# Mutational analysis of a minibinder designed against a Paracoccaceae CI repressor

Target, the CI repressor (possibly a single domain of it): MSYVAKIIAVFGGVRPMARTIGQPVSTVQSWKDRESIPDECKVEVLLCANRLGLGIVREDFFPTLPEDQQGAA

Starting design, a 91-residue minibinder: MSEEEILKELDKYLDTPEFQNFIKKALEDAIKQGISKEDAVLLGHMLGMKMVYDYFSERGAGKEAEEYEEKLDDRVLARIQKMVEEAMKKQ

Predicted starting complex, target first:
Amino acid sequence: MSYVAKIIAVFGGVRPMARTIGQPVSTVQSWKDRESIPDECKVEVLLCANRLGLGIVREDFFPTLPEDQQGAA
Amino acid sequence: MSEEEILKELDKYLDTPEFQNFIKKALEDAIKQGISKEDAVLLGHMLGMKMVYDYFSERGAGKEAEEYEEKLDDRVLARIQKMVEEAMKKQ
């Protein structure tokens, strides 16, 4: 399951998400189909989620980093 | 299910105490925490749509609910707006 589908599910679906973040439904649907939210849109999605207390964090938009890079210390 | 059947079933579900009481409680709780009217509508709409999708999925009509999502969404939103206005009058 893509990070986009997970985030959309938190918002209750494509249409509620579109309304909440102020984007056309077709735009949010294309993010789901592409499995990617444009970087310039990620901030607005996060801000809307935080405003409504939805529990989305920055890490939900990032692929998991390789463990060797994270544990180098 | 046809579009007409789904919309009739939706209207029936939206009138149940299960739907009404859950949404009203969620809205009242959020308003007590200081949520704006606009955000209360957004919150109620997403909760309502989640409940509606679950309702139809449990009845084997999840695909039809997605197919007719726009009309389901319009009706849920209208009902949520009324519920938010009622809840805000108690401020």
């Amino acid at each position: 399951m893509s990070y986009v589908a997970k985030i959309i599910a938190v918002f209750g679906g494509v249409r509620p998400m579109a309304r909440t973040i102020g984007q056309p439904v077709s735009t949010v649907q294309s993010w789901k189909d592409r499995e990617s939210i444009p970087d310039e849109c990620k901030v607005e999605v996060l801000l809307c989620a935080n405003r409504l207390g939805l529990g989305i964090v920055r890490e939900d938009f990032f692929p998991t980093l390789p463990e060797d890079q994270q544990g180098a210390a | 299910m046809s579009e007409e059947e789904i919309l009739k079933e939706l209207d029936k579900y939206l009138d149940t105490p299960e739907f009404q009481n859950f949404i009203k409680k969620a809205l009242e709780d959020a308003i007590k925490q200081g949520i704006s009217k606009e955000d209360a509508v957004l919150l109620g709409h997403m909760l309502g749509m989640k409940m509606v999708y679950d309702y139809f999925s449990e009845r084997g009509a999840g695909k039809e609910a997605e197919e007719y999502e726009e009309k389901l969404d319009d009706r849920v939103l209208a009902r949520i707006q009324k519920m938010v206005e009622e809840a805000m009058k108690k401020q």

The site on the target comprised the largely helical stretch from Ala9 to Thr20, including the loop residues Gly12 and Gly13, together with Lys32, Arg51, Leu52 and Leu54. Binder helix 3 initially lay across the hydrophobic residues and reached Arg51, while helix 4 faced Arg15 and Arg19. All structures and binding outcomes described here were computed, and none was measured.

## Round 1: E70F

The E70F variant was predicted to bind far more loosely than the starting design. Glu70, on binder helix 4, had rested against target Arg15. The variant could not be placed reliably, so the cause is uncertain, but a bulky aromatic ring may have fitted poorly there. The mutation was discarded.

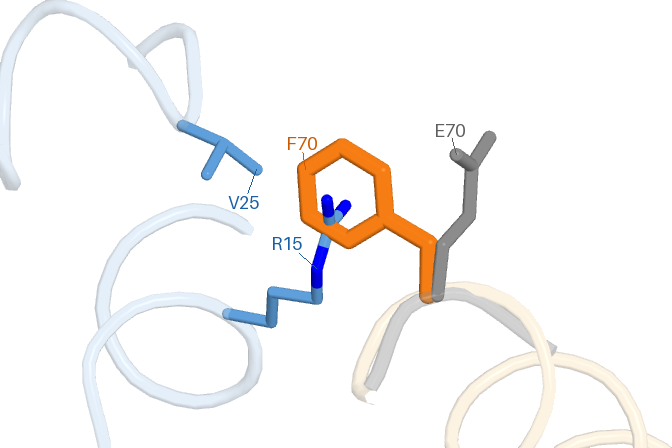
E70F overlaid on the earlier pose near target Arg15 and Val25, with the old side chain gray, the new one orange and target residues blue. Each close-up shows one of several predicted models, with close polar atoms joined by dashes; the text counts only contacts that most of the models share.

## Round 2: L42I

Predicted binding with L42I worsened sharply. Leu42, on binder helix 3, had lain against target Arg19 and Thr20. Isoleucine is equally large but branches closer to the backbone, which may have spoiled that fit, although no dependable model of the complex emerged. Leucine was retained.

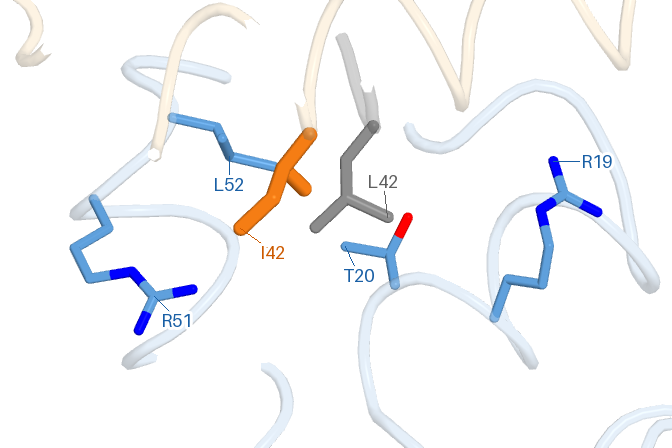
L42I with target Arg19, Thr20, Arg51 and Leu52.

## Round 3: A78P

For the A78P variant, modelled binding improved. Neither residue at this helix 4 position touched the target consistently. Elsewhere, binder Met49 reached target Gly12, and Glu69 gained contact with Gly13 and a hydrogen bond to the Val14 backbone. Glu69 lost its salt bridge to Arg15, Lys50 its hydrogen bond to Val10, and Asp39 its close fit against Arg51. Proline disturbs helices and may have reseated helix 4. This variant became the best design so far.

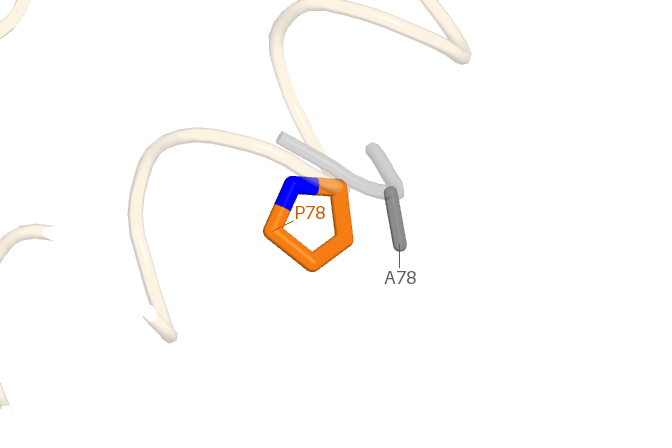
A78P, with no target residue near enough to be drawn.

## Round 4: M46L + E69D

Relative to the best design so far, M46L + E69D made a poorer predicted binder. Leu46 kept methionine's contacts with target Phe11 and Leu54, but not Leu52. Asp69 formed a salt bridge with Arg15 yet lacked glutamate's hydrogen bonds to the Val14 and Arg15 backbone, perhaps because it was too short. The effects could not be separated, and neither mutation was kept.

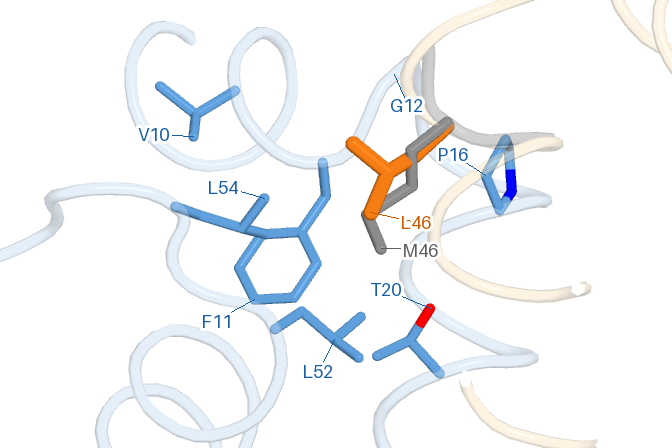
M46L among target Val10, Phe11, Gly12, Pro16, Thr20, Leu52 and Leu54.

## Round 5: M46F + E69W

The prediction for M46F + E69W was a large loss in affinity. No credible bound arrangement was obtained. Phenylalanine may have crowded the hydrophobic patch around target Phe11, and tryptophan could not have accepted glutamate's hydrogen bonds. Either might have been responsible, and both were dropped.

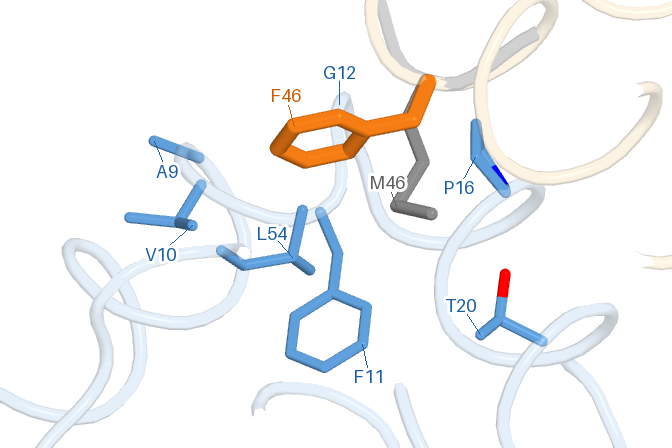
M46F overlaid on the earlier pose, with target Ala9, Val10, Phe11, Gly12, Pro16, Thr20 and Leu54.

## Round 6: Y53N + E70R

The binder bearing Y53N + E70R was predicted to perform much like the best design so far. Binder Tyr53 had only grazed target Gly12 and Gly13, whereas Asn53 hydrogen-bonded to the Gly12 backbone. Arg70 still leaned on target Arg15 but replaced a salt bridge with neighbouring positive charges. Binder Glu66 also paired with target Lys32, and Lys50 left Gly12. Gains and losses may have cancelled, and the pair was not adopted.

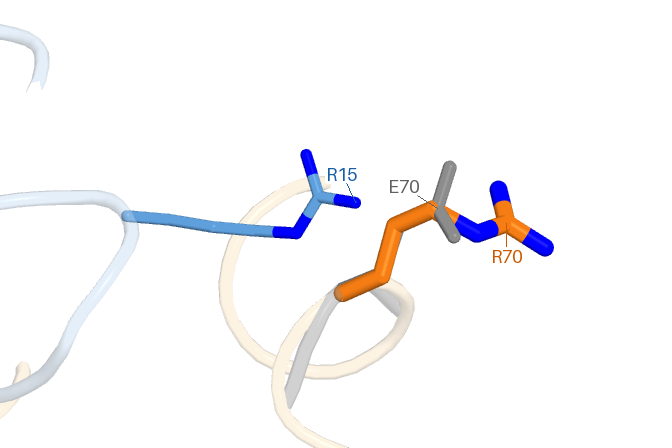
E70R beside target Arg15.

## Round 7: L77K

L77K gave a far looser predicted binder than the best design so far. Leu77, on binder helix 4, had made only marginal contact with target Arg19. Lysine would bring a positive charge near that arginine, so repulsion is plausible, but the modelled complex was too uncertain to confirm it. Leucine stayed.

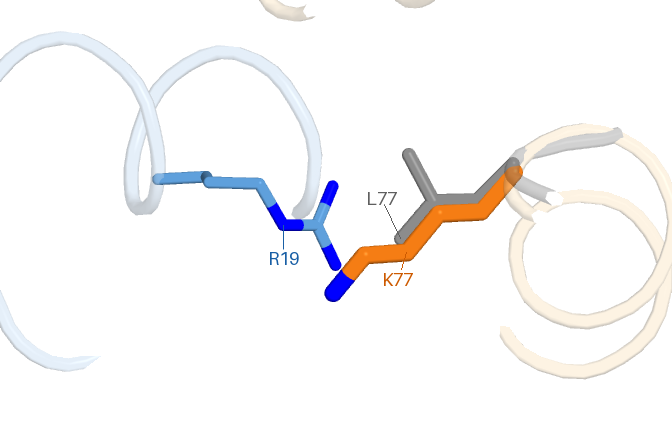
L77K overlaid on the earlier pose, next to target Arg19.

## Round 8: M46I

Computed binding with M46I improved greatly. Ile46 retained the contacts with target Phe11 and Leu54 and gave up Leu52. Binder Asp39 settled back against Arg51, and Lys50 regained its hydrogen bond to the Val10 backbone, while His45 left Pro16. Leu46 had touched the same residues in round 4, so these contacts alone did not explain the gain; the compact, less flexible isoleucine may have seated helix 3 better. M46I joined A78P in the best design so far.

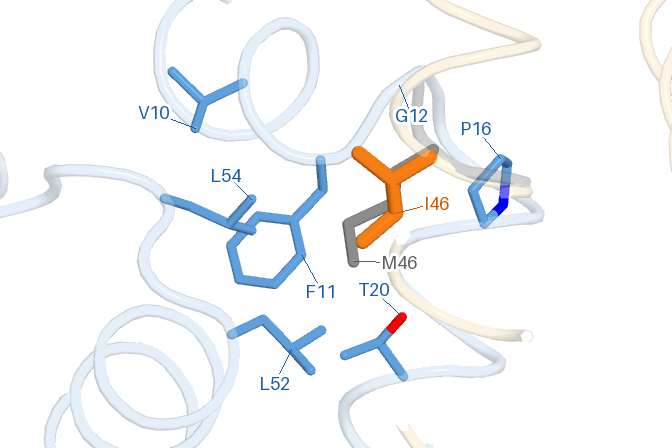
M46I among target Val10, Phe11, Gly12, Pro16, Thr20, Leu52 and Leu54.

## Round 9: E69Q

For the E69Q variant, predicted binding deteriorated. Binder Glu69 had nestled against target Gly13, Val14 and Arg15, hydrogen-bonding to the backbone of the last two, whereas Gln69 merely brushed Val14 and Arg15. Target Arg19 also lost its hydrogen bond with binder His45 and its salt bridge with Asp73. Since glutamine has nearly the same shape, the charged carboxylate probably mattered, as it suits the backbone NH groups exposed at the start of a helix. Glutamate was retained.

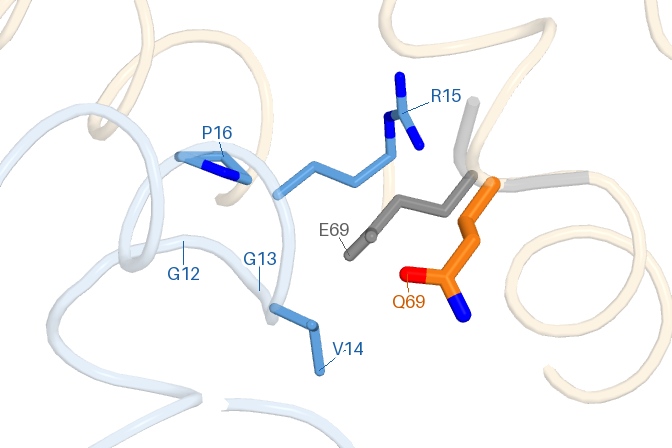
E69Q with target Gly12, Gly13, Val14, Arg15 and Pro16.

## Round 10: E69R

Relative to the best design so far, E69R made a much poorer predicted binder. Its position on the target could not be established. Arginine presumably could not accept the backbone hydrogen bonds, and it would also have brought like charge close to target Arg15. It was rejected.

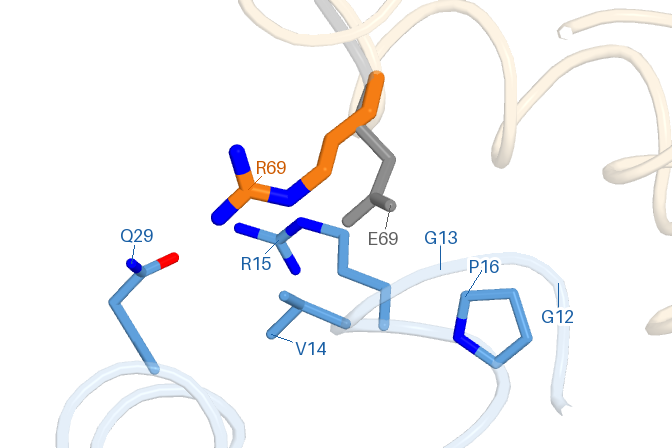
E69R overlaid on the earlier pose, with target Gly12 to Pro16 and Gln29.

## Round 11: H45A + K50Q

For H45A + K50Q, the calculations indicated a large loss in affinity. Binder His45 had rested on target Arg19 and hydrogen-bonded to it, but Ala45 scarcely reached it. Gln50 preserved the hydrogen bond to the Val10 backbone without lysine's close contact with Val10 and Gly12. On helix 4, Asp73 and Asp74 formed salt bridges with Arg15 and Leu77 met Arg19, while Glu69 loosened from Arg15. This round alone could not assign the loss to either mutation, and both were discarded.

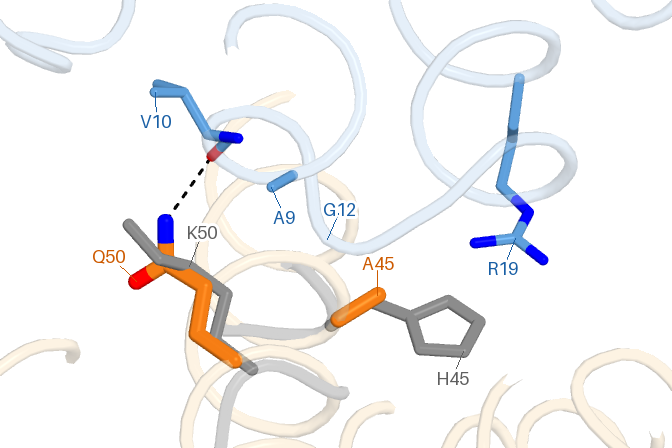
H45A + K50Q with target Ala9, Val10, Gly12 and Arg19.

## Round 12: D39A

The binder bearing D39A was predicted to underperform the best design so far. Asp39, on binder helix 3, had contacted target Arg51 and Leu52 and formed a salt bridge with the arginine. Alanine kept only a faint touch on Leu52. Losing both charge pairing and surface contact probably explained the decline, and aspartate remained.

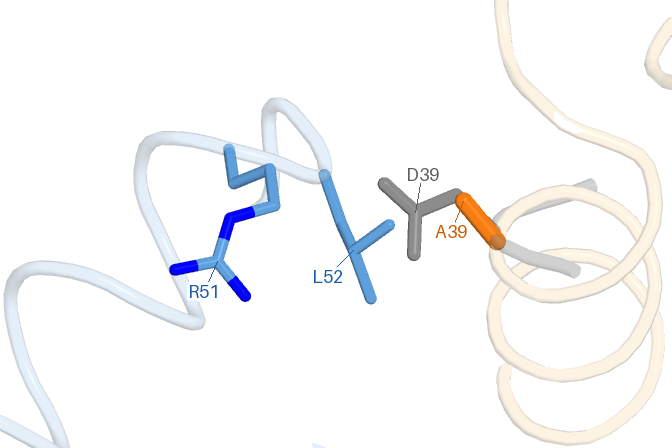
D39A beside target Arg51 and Leu52.

## Round 13: K50W + E70H

K50W + E70H produced a far looser binder in the model. Trp50 hydrogen-bonded to the backbone of target Ala9 as well as Val10, but lacked the Gly12 contact. His70 stayed against Arg15 without a salt bridge. Binder Met49 also lost Pro16 and Tyr53 lost Gly12, suggesting that the bulky indole may have displaced helix 3. Neither mutation was tested alone, and neither was kept.

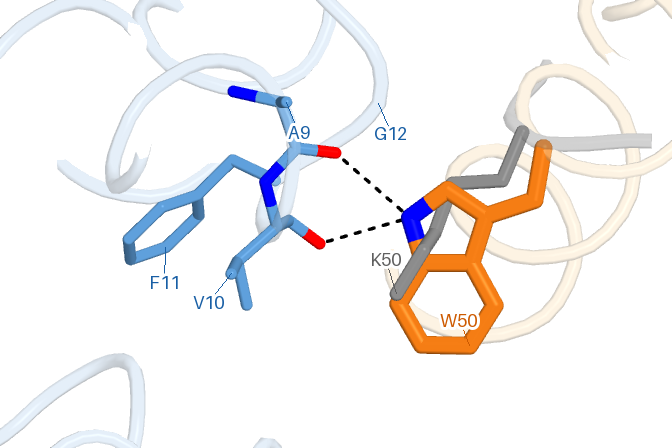
K50W with target Ala9, Val10, Phe11 and Gly12.

## Round 14: K50Q

Predicted binding with K50Q held roughly steady. Glutamine kept the hydrogen bond to the backbone of target Val10, so lysine's charge and its additional contact with Val10 and Gly12 appeared dispensable. The loss in round 11 therefore pointed to H45A, alone or in combination with K50Q. Lys50 was carried forward.

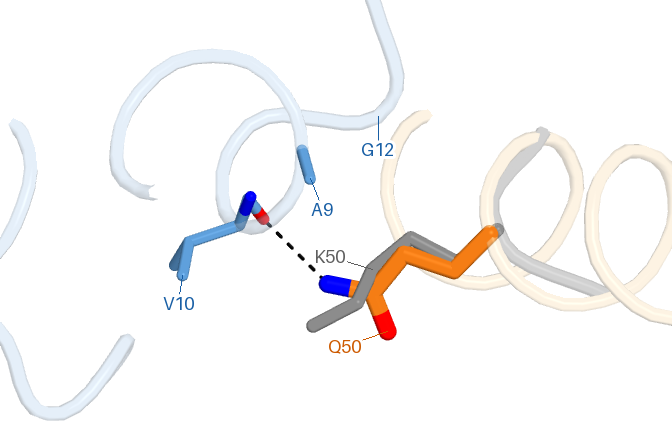
K50Q with target Ala9, Val10 and Gly12.

## Round 15: E69M

For the E69M variant, binding was expected to weaken. Methionine only skimmed target Val14 and lost both backbone hydrogen bonds, and binder Tyr53 left Gly12. A new salt bridge between binder Asp73 and target Arg15 evidently did not compensate. As with glutamine, a side chain of similar length seemed insufficient without the carboxylate, and Glu69 stayed.

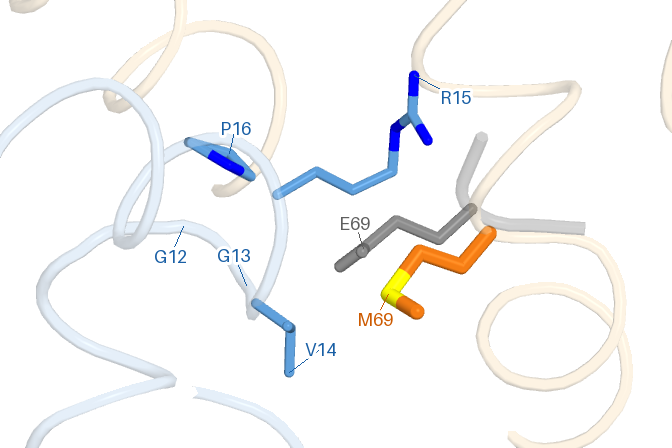
E69M with target Gly12, Gly13, Val14, Arg15 and Pro16.

## Round 16: H45G + E85D

Relative to the best design so far, H45G + E85D made a better predicted binder. Gly45 lost histidine's hydrogen bond to target Arg19 and only grazed Pro16 and Arg19, while position 85, on helix 4, had no lasting target contact before or after. Binder Leu77 closed onto Arg19, and Glu70 lost its salt bridge with Arg15. The histidine's contacts were thus apparently dispensable, but the interface did not explain why this pair fared so differently from the Ala45 variant. Both mutations were kept, with neither credited individually.

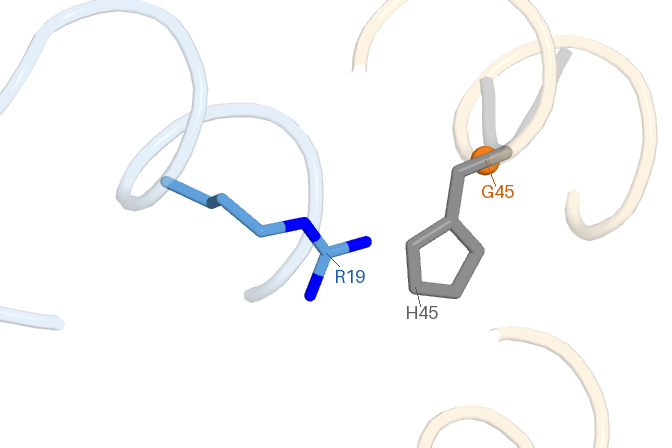
H45G near target Arg19.

## Round 17: D39T + L43Y

The prediction for D39T + L43Y was a loss in affinity. Thr39 hydrogen-bonded to target Arg51 but gave up the salt bridge and the Leu52 contact. Tyr43 lay against Leu52, which leucine had hardly reached, and binder Ile46 gained Thr20. The missing negative charge would fit the result for D39A, although tyrosine may have contributed. Both mutations were discarded.

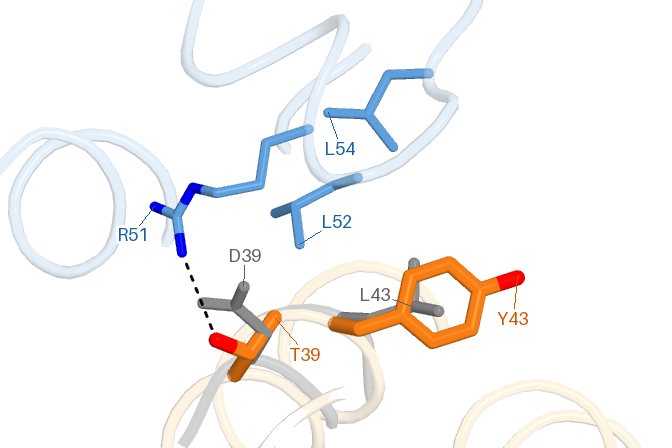
D39T + L43Y with target Arg51, Leu52 and Leu54.

## The final design

The best design overall came from round 16 and carried H45G + M46I + A78P + E85D. It had a confidently modelled interface and was predicted to bind far better than the starting design.

Final sequence: MSEEEILKELDKYLDTPEFQNFIKKALEDAIKQGISKEDAVLLGGILGMKMVYDYFSERGAGKEAEEYEEKLDDRVLPRIQKMVDEAMKKQ

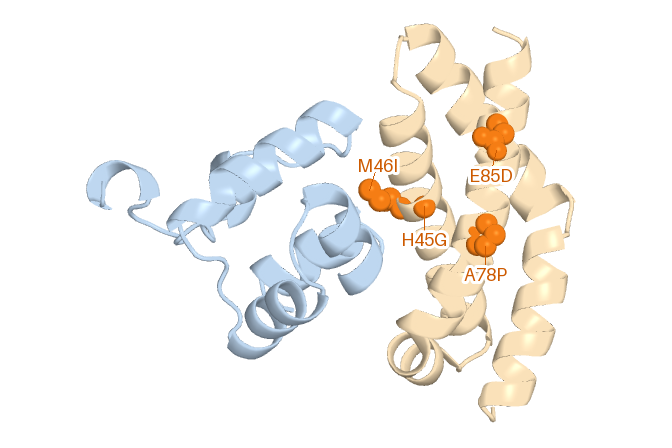
The final complex, with the target pale blue, the binder pale orange and the mutated side chains as orange spheres.

## What the target wants from a binder

On binder helix 3, the predictions favored isoleucine at position 46 against target Phe11 and Leu54, leucine at 42 against Arg19 and Thr20, and aspartate at 39 to pair with Arg51. Position 50 appeared to suit a slender donor, lysine or glutamine, for a hydrogen bond to the Val10 backbone. Met49 and Tyr53 covered the region around Gly12, although neither was varied alone.

On helix 4, the clearest predicted preference was for glutamate at 69, hydrogen-bonded to the backbone of target Val14 and Arg15; every variant replacing it fared worse. Binder Glu70, Asp73 and Leu77 completed an acidic and hydrophobic surface against Arg15 and Arg19, though the salt bridge from position 70 seemed optional. Pro78 helped without touching the target, and Gly45 and Asp85 were supported only as a pair.

The predictions argued against positive charge at 69 or 77, removing the acid at 39, and isoleucine at 42. Aromatic replacements at 46, 50, 69 and 70 all accompanied large predicted losses, although only Phe70 was tested alone.